Tuning a minibinder against 3-hydroxyacyl-CoA dehydrogenase

The target is 3-hydroxyacyl-CoA dehydrogenase from an Actinomycetes bacterium.

Target sequence: MSHTVLTSPAEDPAEPEKLTSIDAREHFERQFTPTSLLPDPATFAMNLTRRTIEVLQGARDVTQIARWVTDDVYFSLLDQINARTRKMSLIAPGAKPRTLRNFTLTTVKISEPREGIIEACVMVSGSRRCRAVALRLEGLDNRWRASSFALL

Starting minibinder sequence: MSFAERGEYRVVVLSDAGSMDELYENVKRIANGEEEVVVVNGEVYRREDVRAAARLALRFLEERRQ

In silico complex, binder last:
Amino acid sequence: MSHTVLTSPAEDPAEPEKLTSIDAREHFERQFTPTSLLPDPATFAMNLTRRTIEVLQGARDVTQIARWVTDDVYFSLLDQINARTRKMSLIAPGAKPRTLRNFTLTTVKISEPREGIIEACVMVSGSRRCRAVALRLEGLDNRWRASSFALL
Amino acid sequence: MSFAERGEYRVVVLSDAGSMDELYENVKRIANGEEEVVVVNGEVYRREDVRAAARLALRFLEERRQ
């Protein structure tokens, strides 16, 4: 599926005559992208969730998802990876780290509190555990990026 | 974790959720509790860093429980 959406940037109905200045501001400010111009948010949320869990399990390099998350989320994931390694060595010396490789994404719920902003919850089922992933997606500069990601 | 370097903080260690009801209770504790540090599923969080996410998950989980 092509994610490159070349859309009409201007809406015709009763548009203000300031389209030129709007275009200039888009070049200098972050531009929210409407949801209709982006890939399906439920599919994106599920795919990002799967990939990010793989990162947290050590099966995927965090740089492979960098373009789909904000810098804050990216560094938070790095901190989680590093903190988990350090904490496990302190709390349970000699215990093997658990790897959550066998998991299923069962349900995704989406809310769009405003255009181009998605709040999503993805349910994750492992063999003995249930977890929830909460994400916030922002349509910025013609791309979804997760500005919040938590695996609870 | 940055909290540990600045002083002592209250910590809650939540059990792994084996059911949706247990997940709901964990998420509710993260969203609404008072402890500054949360340990869940072997992961350590500052609650302030995950509170908004927990509230989001709680909204969806509460909708399912009606």

All structures and binding effects described here come from computer modelling, and none has been measured.

1. Is A to P at position 17 a substitution I'd regret ordering? The binder's A17 sits in a loop, where its backbone hydrogen-bonds to that of target C130. No, predicted binding improves, and this variant becomes the current lead. Proline keeps the backbone bond, while binder G42 and Y45 gain hydrogen bonds to target K87 and R131, respectively. Its ring restricts backbone motion, so it may hold the loop in a shape that suits the target.

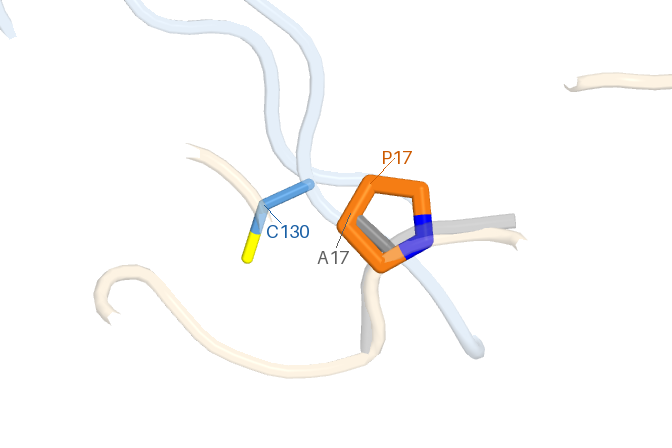
A to P at position 17 beside target C130, with the old side chain gray, the new one orange and the target's residues blue. Each close-up shows one of several predicted models, with close polar atoms joined by dashes; the text goes by what most predictions agree on, which may be fewer bonds.

2. How would you describe the impact of D to W at position 16 plus L to Q at position 23? Loop residue D16 forms a salt bridge with target R129, and L23, in the binder's first helix, rests against target C130, R131 and A132. Strongly negative, the model predicts. It can no longer place the binder reliably. Losing a charge pair and making a hydrophobic contact polar could each contribute.

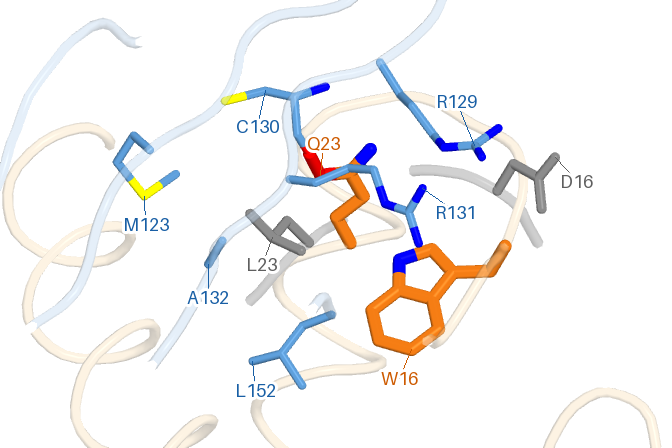
L to Q at position 23 and D to W at position 16, with target R129, C130, R131 and A132.

3. Would you expect L to Q at position 23, N to D at 41, G to E at 42 and R to Q at 59 to destabilise the complex? Binder L23 lies against target C130 through A132, loop residues N41 and G42 contact target R131 and K87, and R59 in the second helix pairs with target E119. Yes, the modelled complex is greatly destabilised. The binder shifts, Q23 makes only glancing contact, and E42 and Q59 find no lasting partner, although D41 pairs with target K87. Glutamine at 23 is again a suspect, but its effect is not isolated.

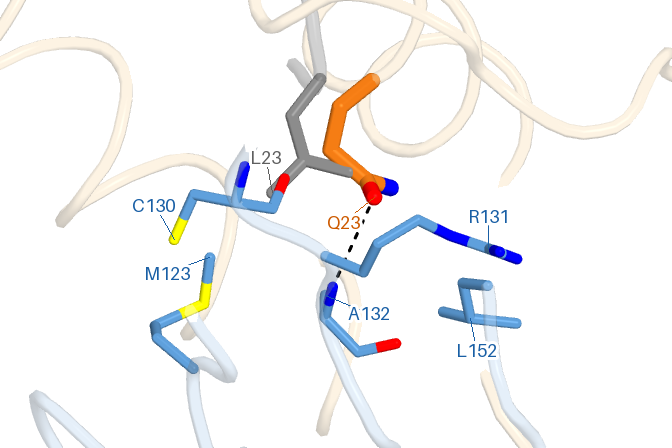
L to Q at position 23, with target M123, C130, R131, A132 and L152.

4. What verdict would you give S to G at position 19 with A to L at position 54? The binder's loop residue S19 grazes target C130, and A54 in its second helix grazes target L152. Very unfavourable: predicted binding drops sharply. L54 does settle against target L152, but the binder moves and P17 loses its backbone bond to target C130. The larger side chain may displace the binder, or glycine may loosen the loop.

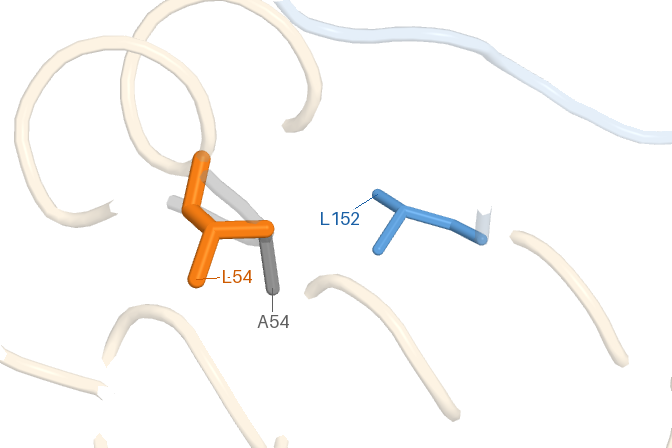
A to L at position 54, next to target L152.

5. How would binding shift if the binder took on S to T at position 19? The serine makes only light contact with target C130. Predicted binding hardly moves, so the current lead stays. Threonine touches the same residue just as lightly, suggesting that its extra methyl group is tolerated but has little to do.

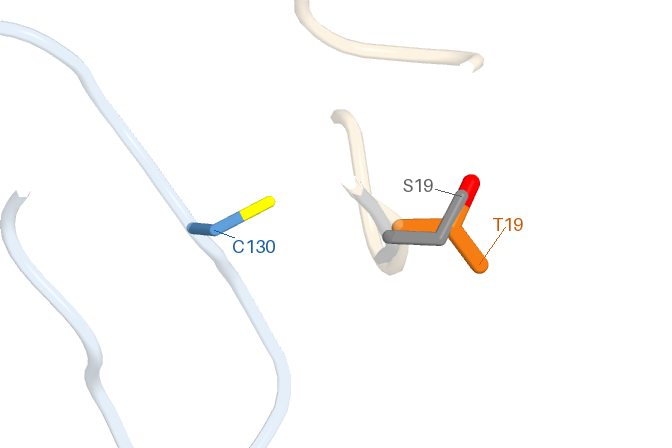
S to T at position 19, next to target C130.

6. Would I regret ordering D to V at position 16, V to Y at 40, N to D at 41 and Y to F at 45? Binder D16 pairs with target R129, and N41 leans on target R131. On the binder's strands, V40 has no steady partner, while Y45 hydrogen-bonds to target R131 and the L151 backbone. No, predicted binding improves greatly, and all four substitutions enter the current lead. D41 forms salt bridges with target R129 and R131, and Y40 lies against target L152 and hydrogen-bonds to its backbone. V16 still touches target R129, whereas F45 loses steady contact. The new charge pairing and tyrosine contacts plausibly outweigh the lost bonds, though no single substitution can take the credit.

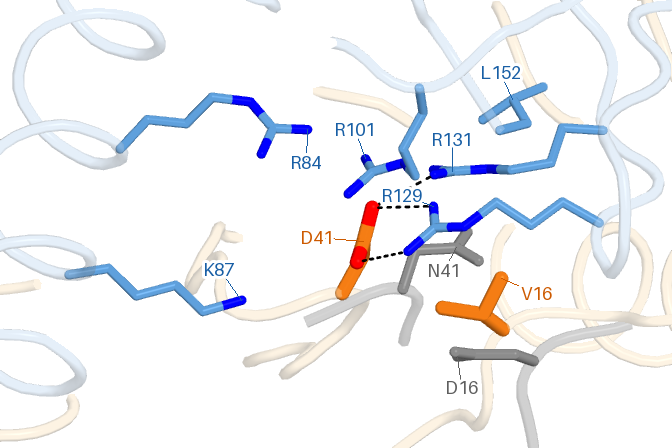
N to D at position 41 and D to V at position 16, with target residues including R129, R131 and L152.

7. What is the impact of V to A at position 16, V to L at 27, Y to H at 40 and F to W at 60? Binder V16 touches target R129, and both V27, in the first helix, and Y40 touch target L152. F60, in the second helix, covers target strand residues K109, I110, A120 and C121. The predicted impact is strongly negative. A16 and L27 keep their partners, but H40 lacks tyrosine's hydrogen bond, and W60 now lies on target T107, K109 and M123. Histidine may be too short and tryptophan too broad to preserve the earlier fit.

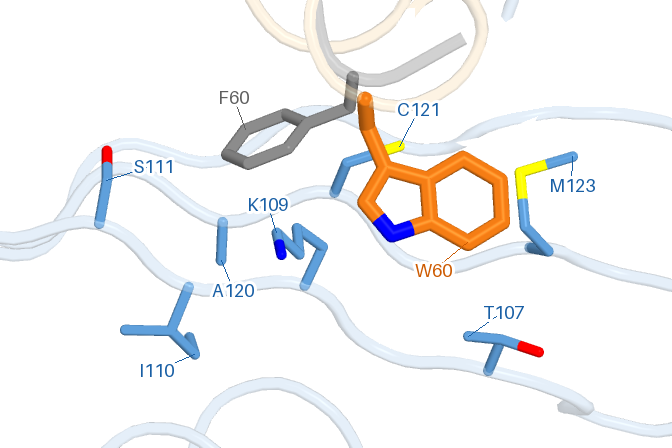
F to W at position 60, with target residues including T107, K109, C121 and M123.

8. Would you expect L to G at position 23 to destabilise the complex? In the current lead, this leucine sits against target C130 and R131. Yes, the predicted destabilisation is severe. No dependable bound arrangement emerges. Glycine removes the side chain and also tends to weaken helices, so both the contact and its support may suffer.

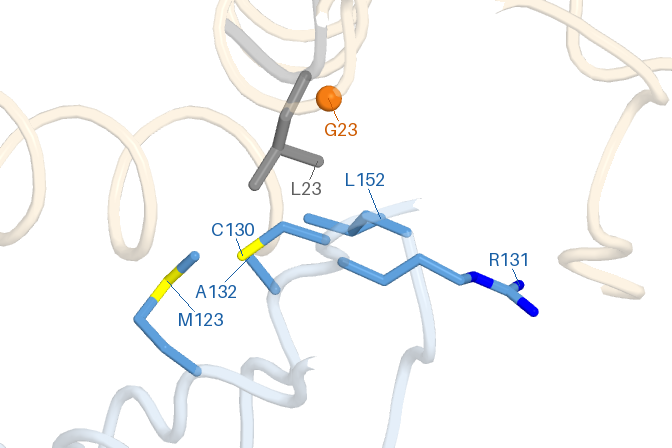
L to G at position 23, with target M123, C130, R131, A132 and L152.

9. What verdict does L to V at position 23 earn? This puts a smaller hydrophobic residue where leucine meets target C130 and R131. A very unfavourable one, with computed binding far lower. Again the model cannot settle on a placement. Hydrophobicity alone seems insufficient: valine has less reach and branches next to the backbone, which suits a helix less well.

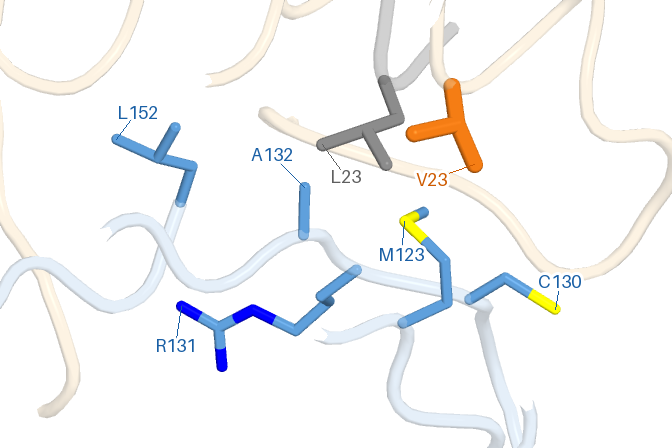
L to V at position 23, with target M123, C130, R131, A132 and L152.

10. How would binding shift with L to M at position 23? Here a flexible, unbranched side chain replaces the leucine lying against target C130 and R131. Binding is predicted to weaken greatly. Methionine reaches target M123 and A132 as well as the old partners, but the binder changes position. Together with the glycine and valine results, this suggests that leucine's particular shape matters more than touching additional residues.

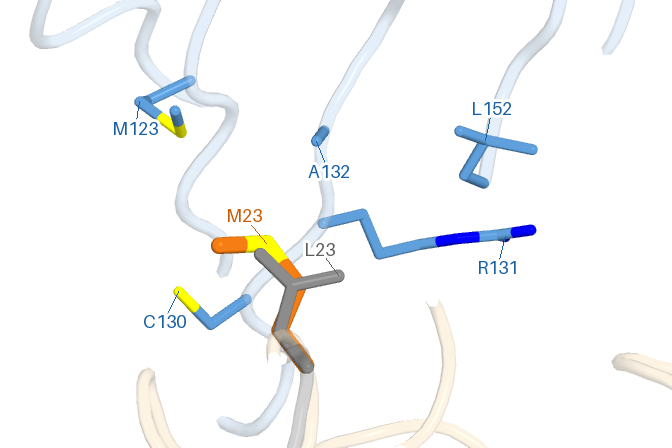
L to M at position 23, with target M123, C130, R131, A132 and L152.

11. Is I to T at position 30 an order I'd regret? I30, in the binder's first helix, only brushes target L152. Probably, since predicted binding gets much worse. Threonine makes no lasting contact with the target, but so small a change in contacts does not explain so large a drop. Isoleucine might help support the binder's own fold.

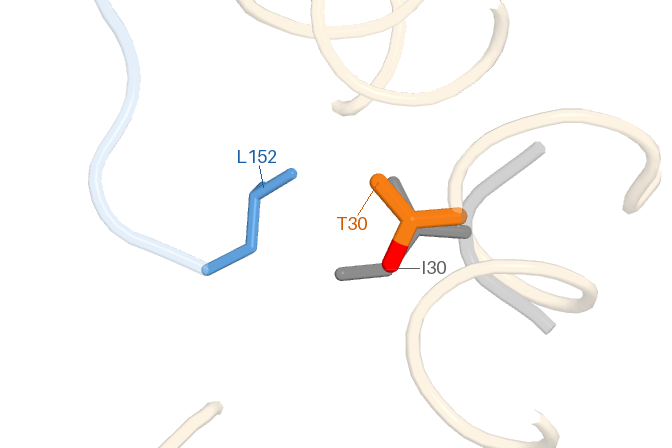
I to T at position 30, with target L152.

12. How would you describe the impact of A to W at position 53? This alanine in the binder's second helix lightly touches target A134, S148, A150 and L152. Strongly negative, according to the prediction. Tryptophan presses against target A134, L135 and R136, while binder F60 loses contact with target A120. The bulky ring probably keeps the helix from seating properly on the target's strands.

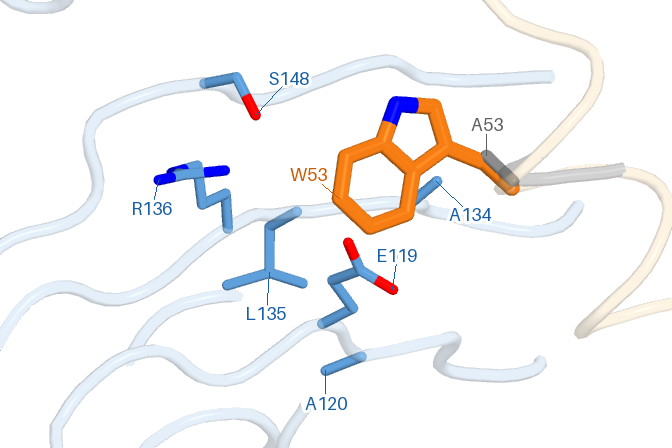
A to W at position 53 near target A134, L135 and R136, with the old binder laid onto the new pose.

13. Should V to N at position 16, P to A at 17, G to S at 18 and Y to V at 40 destabilise the complex? In the binder's loop, V16 touches target R129, P17 contacts target C130 and R131, and G18 skims target R128 and C130. Binder Y40 holds target L152. Yes, the complex is predicted to be far less stable. The loop keeps most of its contacts, but A17 no longer rests on target R131, and V40 loses the hydrogen bond and close fit to target L152. Reversing two previously adopted substitutions is a plausible cause, though the other two may contribute.

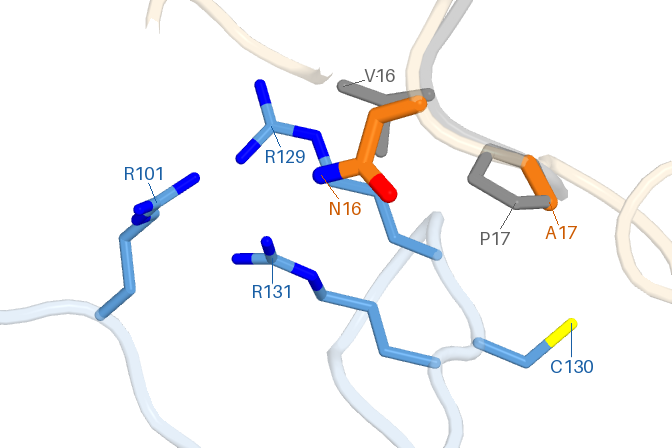
P to A at position 17 and V to N at position 16, with target R101, R129, C130 and R131.

14. What is the verdict on M to A at position 20 with E to Q at position 43? M20, in the binder's first helix, lies against target M123 and C130, while strand residue E43 just reaches target Q80 and R84. Very unfavourable, as modelled binding falls steeply. Q43 draws closer to target Q80, but A20 keeps only a faint contact with target C130. The binder shifts, and D41 loses its salt bridge to target R129. Losing methionine's hydrophobic bulk seems the likelier cause, although it is not tested alone.

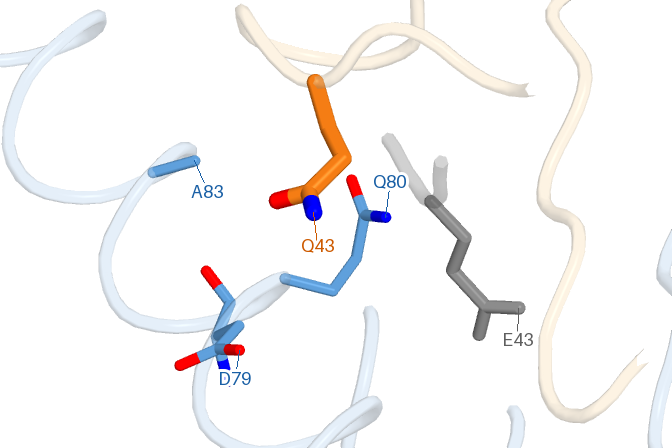
E to Q at position 43 near target D79, Q80 and A83, with the old binder laid onto the new pose.

15. How would binding shift if the binder took on A to S at position 53 and R to E at position 64? Both sit in the second helix, with A53 grazing target A134, S148, A150 and L152, and R64 grazing target T107 and M123. Binding is predicted to strengthen, and both substitutions join the current lead. S53 keeps the same light contacts, and E64 rests against target K109. Binder Y40 and G42 also gain hydrogen bonds to target R131 and K87, respectively. Removing a positive charge near a lysine may help, but the two substitutions' effects cannot be separated.

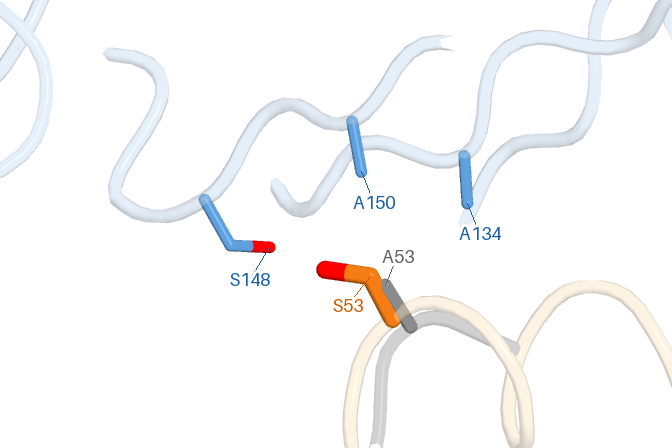
A to S at position 53, with target A134, S148 and A150.

16. Would I regret ordering P to A at position 17, A to K at 54, A to W at 57 and R to D at 59? Binder P17 contacts target C130 and R131, A54 brushes target L152, A57 brushes target C121, A134 and L152, and R59 pairs with target E119. Very likely, because predicted binding is far worse. The model finds no convincing way to seat the binder. Large residues may crowd the space the alanines occupied, and aspartate at 59 could repel target E119.

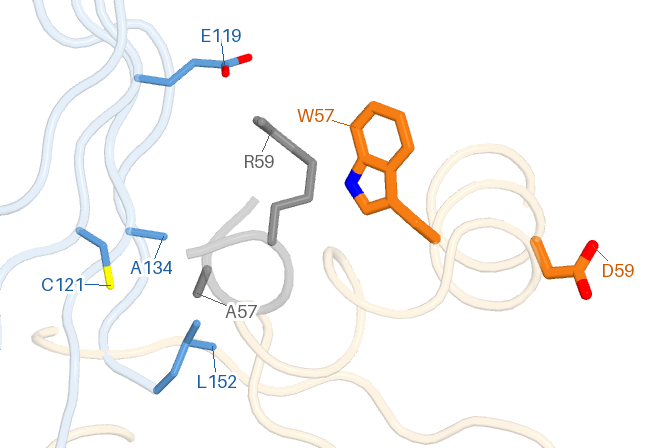
A to W at position 57 and R to D at position 59 near target E119, C121, A134 and L152, with the variant laid onto the earlier design's pose.

17. What impact would V to I at position 16, G to A at 42, F to I at 60 and E to D at 64 have? Binder V16, G42 and E64 contact target R129, K87 and K109, respectively, while F60 spans target K109 through S111 and E119 through C121. A strongly negative one is predicted. I60 reaches only target K109 and C121, and binder P17 loses its backbone bond to target C130. Meanwhile I16 adds target R131, A42 meets target R84, and D64 forms a salt bridge with target K109. Those gains apparently cannot offset the losses, which include phenylalanine's broad, flat contact.

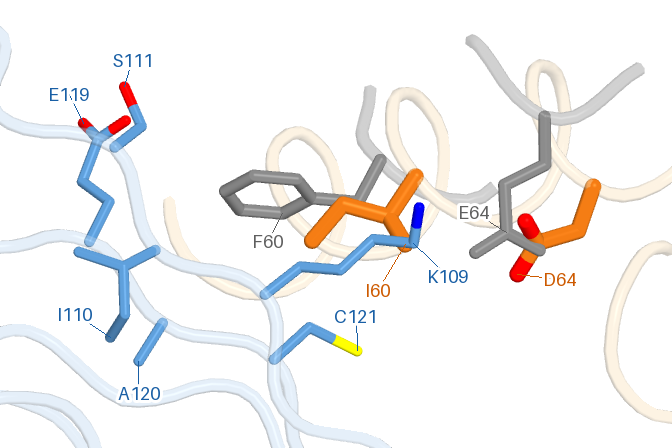
F to I at position 60 and E to D at position 64, with target K109 through S111 and E119 through C121.

18. Would you expect V to K at position 13, E to V at 43, F to Y at 60 and E to M at 64 to destabilise the complex? Binder strand residues V13 and E43 have no steady target partners, F60 covers the patch around target K109 and C121, and E64 touches target K109. No, predicted stability stays about the same, and the current lead is kept. Y60 retains much of the packing and hydrogen-bonds to target S111, while M64 touches target K109 and M123. K13 and V43 make little or no contact, and binder Y40 loses hold of target R131. Tyrosine seems an acceptable ring here, though gains and losses may be cancelling.

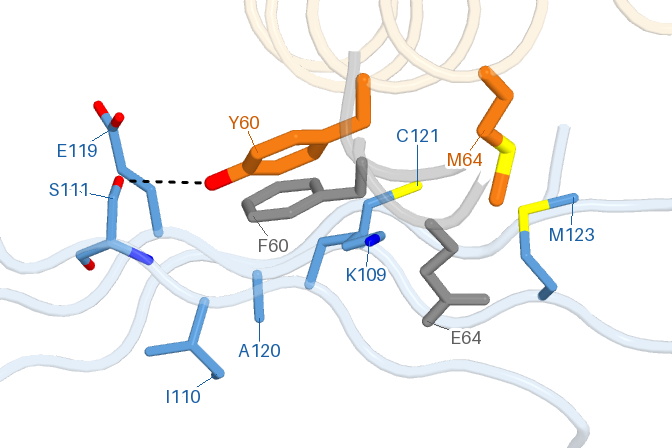
F to Y at position 60 and E to M at position 64, with target residues including K109, S111, C121 and M123.

19. What verdict would you give D to Q at position 41? This aspartate in a binder loop forms salt bridges with target R129 and R131. Unfavourable: predicted binding goes down. Glutamine still hydrogen-bonds to both arginines, but binder P17 and Y40 lose their contacts with target R131. A neutral amide probably cannot replace the negative charge at this positive patch, and its extra length may also disturb its neighbours.

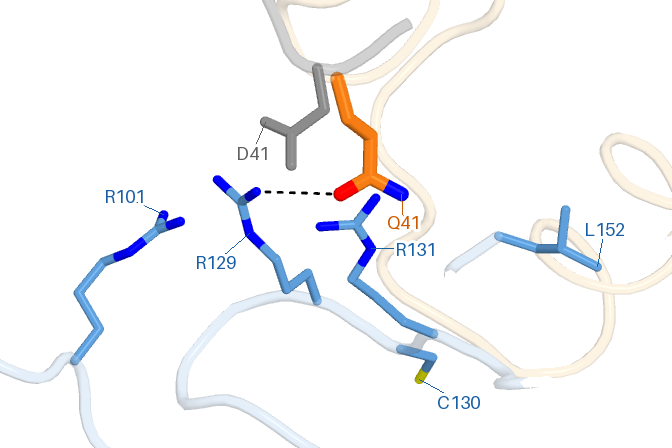
D to Q at position 41, with target R101, R129, C130, R131 and L152.

The best design overall is variant 15, which is predicted to bind far better than the start and has a confidently modelled interface. It carries D to V at position 16, A to P at 17, V to Y at 40, N to D at 41, Y to F at 45, A to S at 53 and R to E at 64.

Final sequence: MSFAERGEYRVVVLSVPGSMDELYENVKRIANGEEEVVVYDGEVFRREDVRASARLALRFLEEERQ

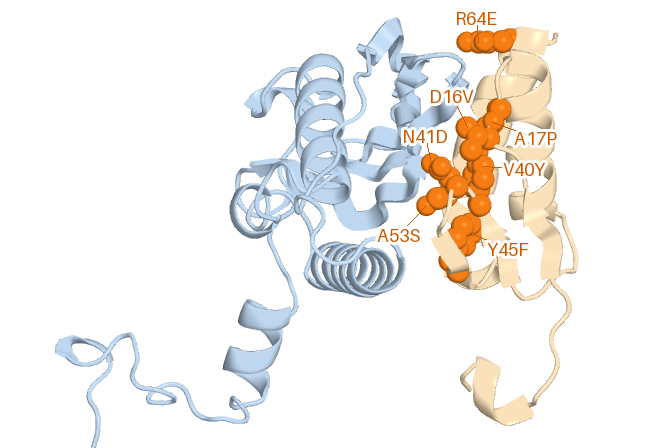
The whole final complex, with the target pale blue, the binder pale orange and the side chains that differ from the start as orange spheres.

For this target, the predictions favour closely fitted hydrophobic contacts alongside a well-placed negative charge. Single substitutions give the firmest evidence: leucine at binder position 23 against target C130 through A132, aspartate at 41 facing target R129 and R131, proline at 17 where the backbone bonds to target C130, and isoleucine at 30 near target L152.

Combined substitutions add more tentative preferences. These are methionine at binder position 20 against target M123, tyrosine at 40 holding target L152, arginine at 59 opposite target E119, and phenylalanine or tyrosine at 60 across the target's strands. Glutamate or methionine seems acceptable at 64, beside target K109.

The predictions also favour keeping binder position 53 small, and probably 54 and 57 too. They argue against reshaping the leucine at 23, making position 30 polar or neutralising position 41, and they give little reason to pursue an extra contact that moves the binder out of place.